# A minibinder for a LytTR-family response regulator

The binder covers a patch of helices, strands and loops near the C-terminal end of its target, a LytTR-family two-component transcriptional regulator from Bacteroidota. This surface mixes acidic and basic side chains with a histidine, a tyrosine and some aliphatic residues. The 94-residue minibinder meets it with its third and fourth helices.

Target sequence: MIRTVIIDDEARSRETIREMIRLYCSNAEVVAEAEDVRSGISVIRAQKPDLVILDIKMPDGSGFDLLRQIMPVDFRVIFVTAFEEYAIKAFKFNAVDYITKPVDPIELQVAIDRVSKIIETGNINNQLQKMMDGFGKPAPQDNKKIILKTADTIHVLEFDDILRCESDRNYTVFILENGERIMVSKSIKEYETVLEENNFCRIHQSHIINLAHLRKFKKDELICVLKDNSEIPVAYRKRDDLLKVLRNL

Starting binder: SLYDKIKNFFEKLFADKDSLEKLKNAKTADEVFKVMYDFAEKLKKEDPEVALTDDEIDKGQDIARQAVLKSPKDENGKIDRGIIGKIQDVMASQ

All structures and outcomes here are inferred from computer modelling, not measured. Each variant is built on and compared with the baseline, the best design so far. Replacements are always in the binder, and every residue numbered above 200 belongs to the target.

## The start of helix 3 and the face of helix 4

Binder Thr28 rests against target Asp220, and the backbone of binder Ala29 hydrogen-bonds to that residue's backbone. What follows from Thr28Tyr with Ala29Ile?

Prediction: A large loss. The variant has no reliably modelled placement on the target. Bulkier side chains may obstruct the close backbone approach, though neither replacement is tested alone.

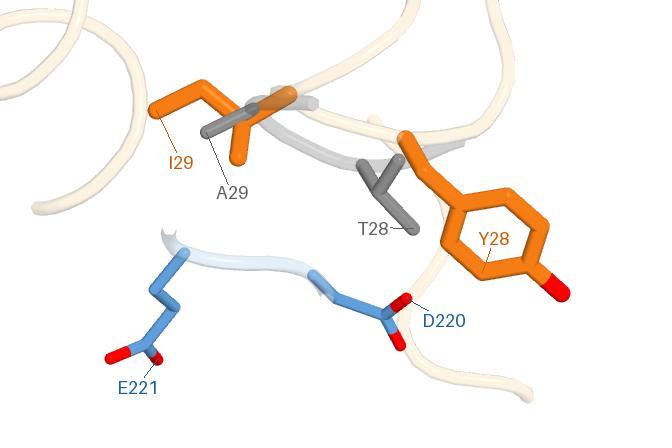
Ala29Ile and Thr28Tyr near target Asp220 and Glu221, with old side chains gray, new ones orange and target residues blue. Throughout, dashed lines are the polar contacts of just the one model drawn; a bond that most other predictions lack is treated as absent in the text.

Binder Thr28 lies against target Asp220, while binder Asp62 hydrogen-bonds to target His204. How does Thr28Asp with Asp62Glu fare?

Prediction: It underperforms in silico, and its position on the target is uncertain. Asp28 could be repelled by Asp220, or the longer Glu62 could overshoot the histidine.

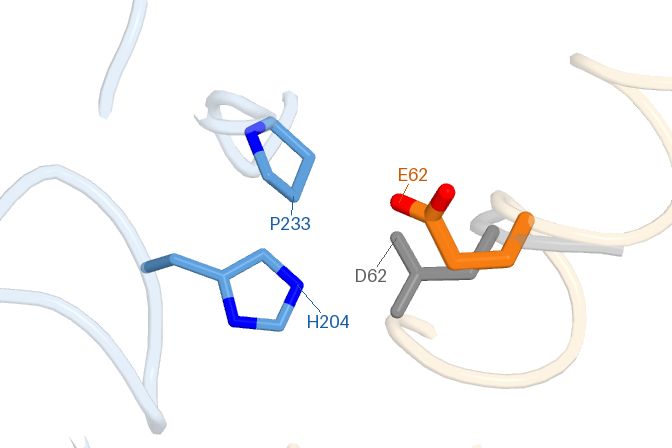
Asp62Glu with target His204 and Pro233.

Binder Lys34 touches target Tyr236. Binder Arg65 hydrogen-bonds to the backbone of target Glu221 and Val234 and lies along Ile223 and Pro233. What do Lys34Glu and Arg65Lys do together?

Prediction: They are predicted to be severely damaging, leaving no dependable bound arrangement. Lysine probably cannot span the backbone groups that arginine's broad guanidinium reaches, but the charge reversal at 34 may also contribute.

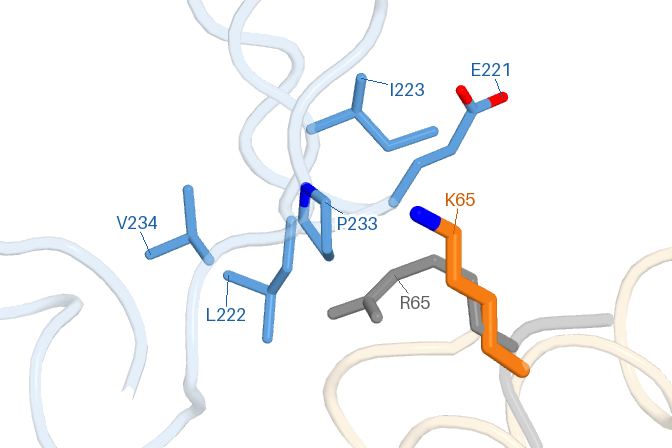
Arg65Lys amid target Glu221, Leu222, Ile223, Pro233 and Val234.

Binder Lys59 has no consistent contact with the target. What is the effect of Lys59Met?

Prediction: The replacement is predicted to be tolerated, with little change, and the baseline stays. Met59 grazes target Gln205, and binder Lys78 gains a salt bridge to target Asp220. Binder Asp58, Arg65 and Leu69 lose their packing against target His204, Ile223 and Glu221, respectively. These shifts may offset one another.

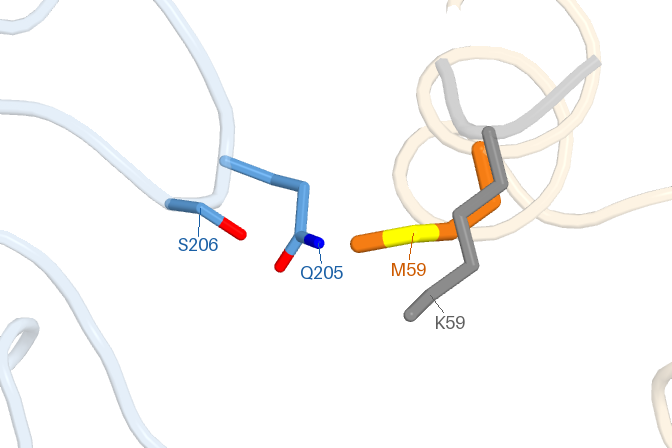
Lys59Met beside target Gln205 and Ser206.

Binder Asp58 forms a salt bridge with target Arg237, hydrogen-bonds to the Gln205 backbone and nestles against His204 and Gln205. Binder Asp62 hydrogen-bonds to His204. What happens with Asp58Gln and Asp62Thr?

Prediction: The pair brings a large loss, and no trustworthy complex emerges. Neutral glutamine cannot form the salt bridge, and threonine may fall short of the histidine. Either could be responsible.

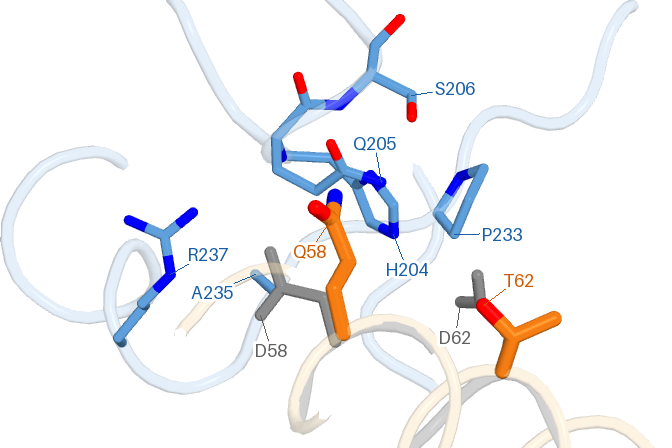
Asp58Gln and Asp62Thr, laid onto the earlier design's pose, with target His204, Gln205, Ser206, Pro233, Ala235 and Arg237.

## Around target Tyr236 and Gln205

Binder Gln61 lies against target Tyr236 and hydrogen-bonds to its backbone, while binder Lys86, in helix 5, makes no lasting target contact. How does Gln61Glu with Lys86Ala compare?

Prediction: It outperforms the baseline in silico, and both replacements are carried forward. Glu61 keeps the same contacts and Ala86 gains none, so contacts do not explain the gain. A carboxylate may accept the backbone hydrogen bond more readily, or a more negative binder may suit target Arg237 and Arg239.

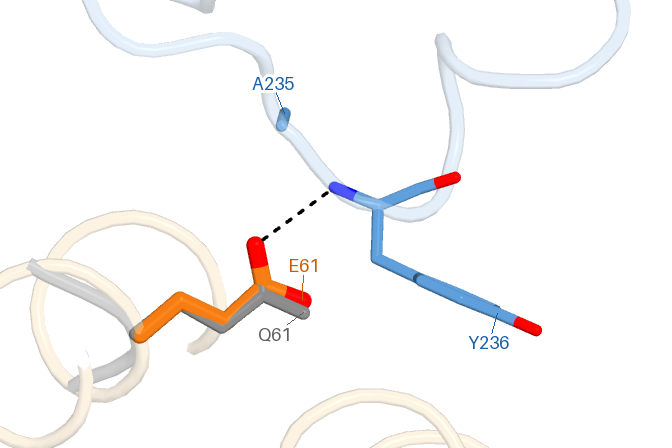
Gln61Glu next to target Ala235 and Tyr236.

In this baseline, binder Lys59 just brushes target Gln205. What does Lys59Gln do?

Prediction: The result is essentially neutral, and the replacement is not kept. Gln59 makes the same glancing contact. Since methionine is also tolerated, this position seems to lie at the rim, where charge matters little.

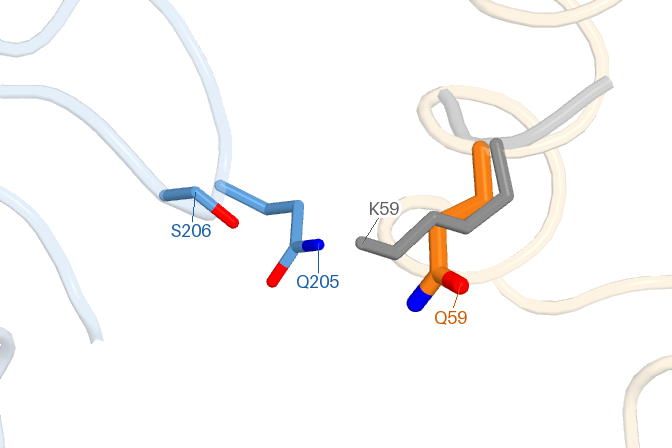
Lys59Gln beside target Gln205 and Ser206.

Binder Lys34 and Tyr37 both touch target Tyr236, and Tyr37 also reaches Arg237. What comes of Lys34Phe with Tyr37Phe?

Prediction: The variant underperforms in silico. Both phenylalanines meet Tyr236, and binder Ala29 picks up target Glu221, but position 37 loses Arg237. The tyrosine hydroxyl may help hold that arginine, although Phe34 could equally be the cause.

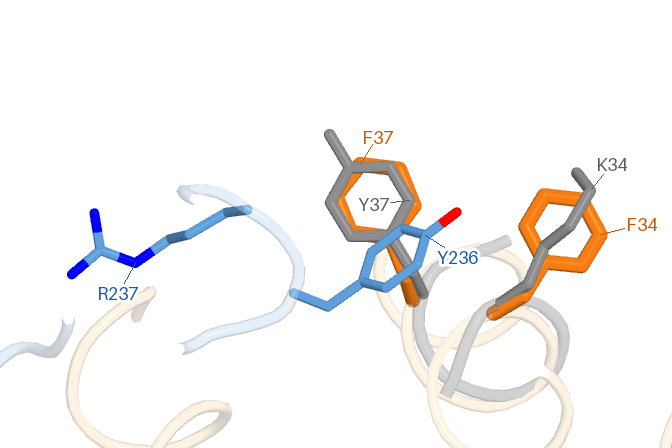
Tyr37Phe and Lys34Phe with target Tyr236 and Arg237.

Binder Asp55 rests against target Gln205, and binder Asp58 engages His204, Gln205 and, through its salt bridge, Arg237. What is the outcome of Asp55Asn with Asp58Asn?

Prediction: A large loss, with no well-defined docking. Asparagine keeps roughly the shape of aspartate without its charge, which suggests that charge matters here. Both variants that neutralize Asp58 fare very poorly, but each carries another replacement.

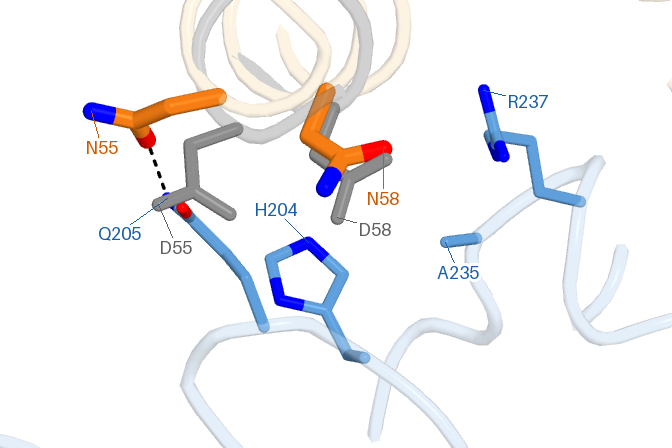
Asp58Asn and Asp55Asn with target His204, Gln205, Ala235 and Arg237.

## Helix 3 and the supporting helices

Binder Asp30 makes a backbone-to-backbone hydrogen bond with target Asp220 and a salt bridge with Arg239, lying against both. How does Asp30Glu fare?

Prediction: It is predicted to be advantageous and joins the baseline. Glu30 retains these interactions and reaches target Leu222, a contact that Asp30 has in the starting design but lacks in the preceding baseline. The extra methylene probably improves the fit enough to outweigh a close approach to the like-charged Asp220.

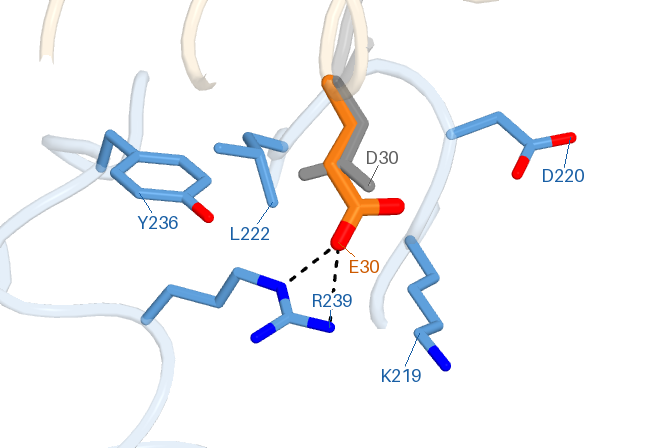
Asp30Glu among target Lys219, Asp220, Leu222, Tyr236 and Arg239.

Binder Ile84, in helix 5, has no regular contact with the target. What follows from Ile84Leu?

Prediction: The replacement is predicted to be tolerated, with no clear change, and is not adopted. Leu84 also stays off the target, and exchanging similar hydrophobic residues probably disturbs the fold little.

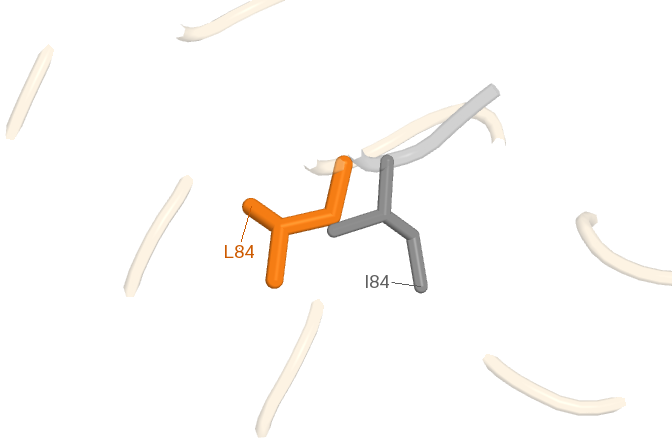
Ile84Leu, with no target residue close enough to be drawn.

Binder Phe10, in helix 1, sits away from the interface, whereas binder Phe33 presses against target Leu222 and Tyr236. What do Phe10Tyr and Phe33Leu do together?

Prediction: They give a gain, and both enter the baseline. Leu33 keeps the same partners and Tyr10 remains off the target, so the contacts offer no explanation. The smaller leucine may fit more comfortably, or Tyr10 may help the binder's own fold.

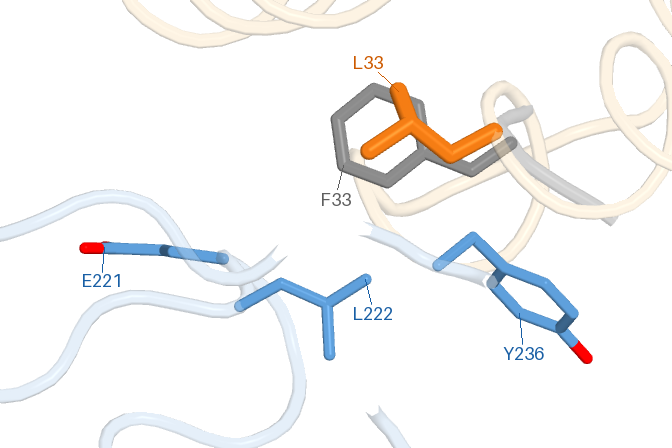
Phe33Leu with target Glu221, Leu222 and Tyr236.

## Along helix 4

Binder Arg65 still links the backbone of target Glu221 and Val234 while lying against Ile223 and Pro233. What does Arg65Lys do by itself?

Prediction: It is predicted to be severely damaging, and the binder cannot be placed with confidence. Positive charge alone is evidently insufficient. The site probably needs arginine's reach and flat array of hydrogen-bond donors, which could also account for the earlier result with Lys34Glu.

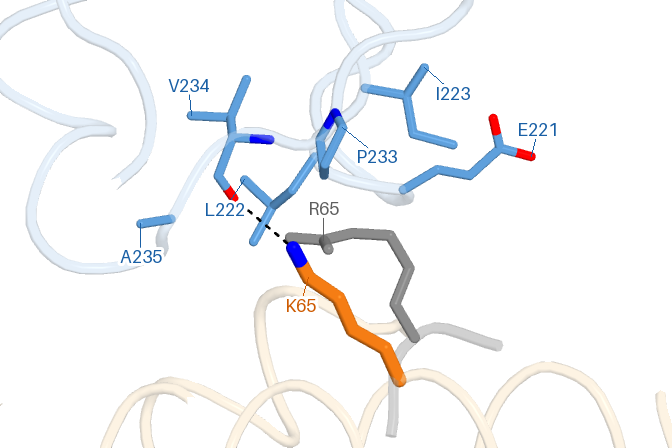
Arg65Lys amid target Glu221, Leu222, Ile223, Pro233, Val234 and Ala235.

Binder Glu61 leans on target Tyr236 and hydrogen-bonds to its backbone. What is the effect of Glu61Ala?

Prediction: The variant underperforms by a wide margin in silico. Ala61 no longer holds the target, and binder Asp58 loses its packing against target His204. The position appears to need a long hydrogen-bonding side chain, which glutamine and glutamate both supply.

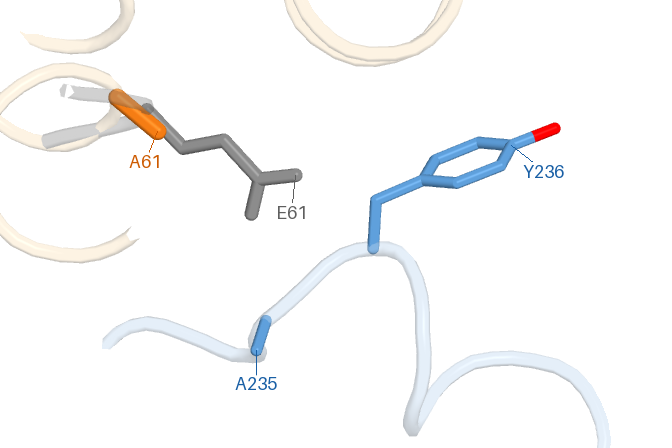
Glu61Ala next to target Ala235 and Tyr236.

Binder Asp62 touches and hydrogen-bonds to target His204, and binder Leu69 rests against target Glu221. How does Asp62Ser with Leu69Ala compare?

Prediction: The loss is large, and the baseline stands. Neither shortened side chain keeps a target contact. Binder Asp58, Glu61 and Arg65 also lose packing against target His204, Tyr236 and Ile223, respectively, although binder Lys78 gains a salt bridge to target Asp220. Helix 4 seems to loosen as a whole, with neither replacement singled out.

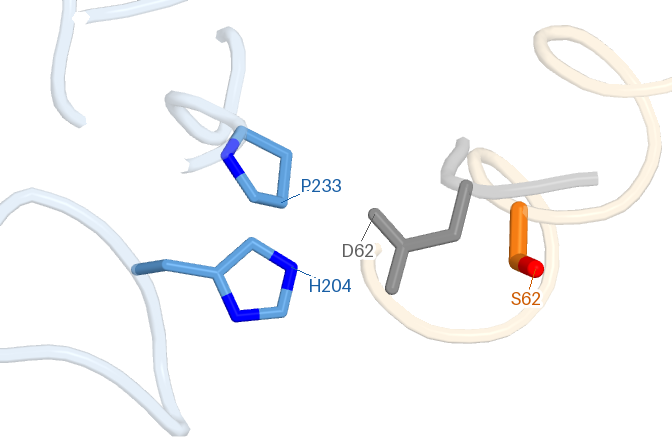
Asp62Ser with target His204 and Pro233.

## What this surface asks of a binder

The best design carries Phe10Tyr, Asp30Glu, Phe33Leu, Gln61Glu and Lys86Ala. It shows a large predicted gain over the start, and its interface is modelled with confidence.

Final binder: SLYDKIKNFYEKLFADKDSLEKLKNAKTAEEVLKVMYDFAEKLKKEDPEVALTDDEIDKGEDIARQAVLKSPKDENGKIDRGIIGAIQDVMASQ

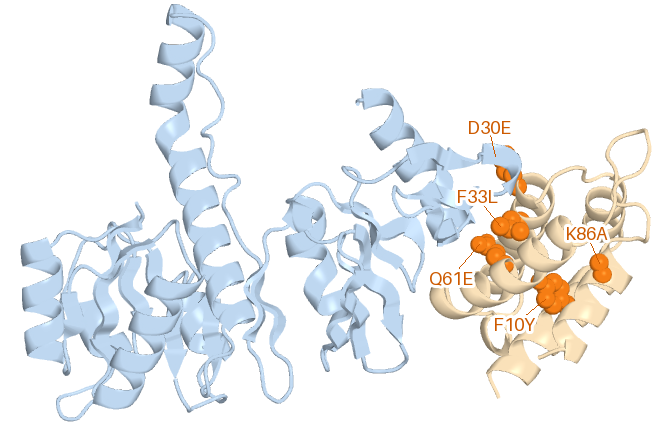
The whole final complex, with the target pale blue, the binder pale orange and side chains that differ from the start as orange spheres.

The predictions favor a binder that hydrogen-bonds to the target's backbone and meets its arginines with acids. Single replacements give the firmest support: arginine at binder position 65 for target Glu221 and Val234, a long hydrogen-bonding residue such as glutamate at 61 for Tyr236, and glutamate at 30 for Arg239 and Leu222.

Paired replacements suggest keeping binder Asp58 for target Arg237, Asp62 for His204, Asp55 for Gln205 and Leu69 for Glu221. They also support small residues at 28 and 29 beside target Asp220, and Leu33, Lys34 and Tyr37 around target Tyr236. Binder positions 59 and 84 accept the replacements tried.

The predictions disfavor lysine at binder position 65 and alanine at 61. With less certainty about the individual cause, they also argue against bulk at 28 and 29, neutralizing the aspartates of helix 4, and changing the length of the side chain that meets target His204 from position 62.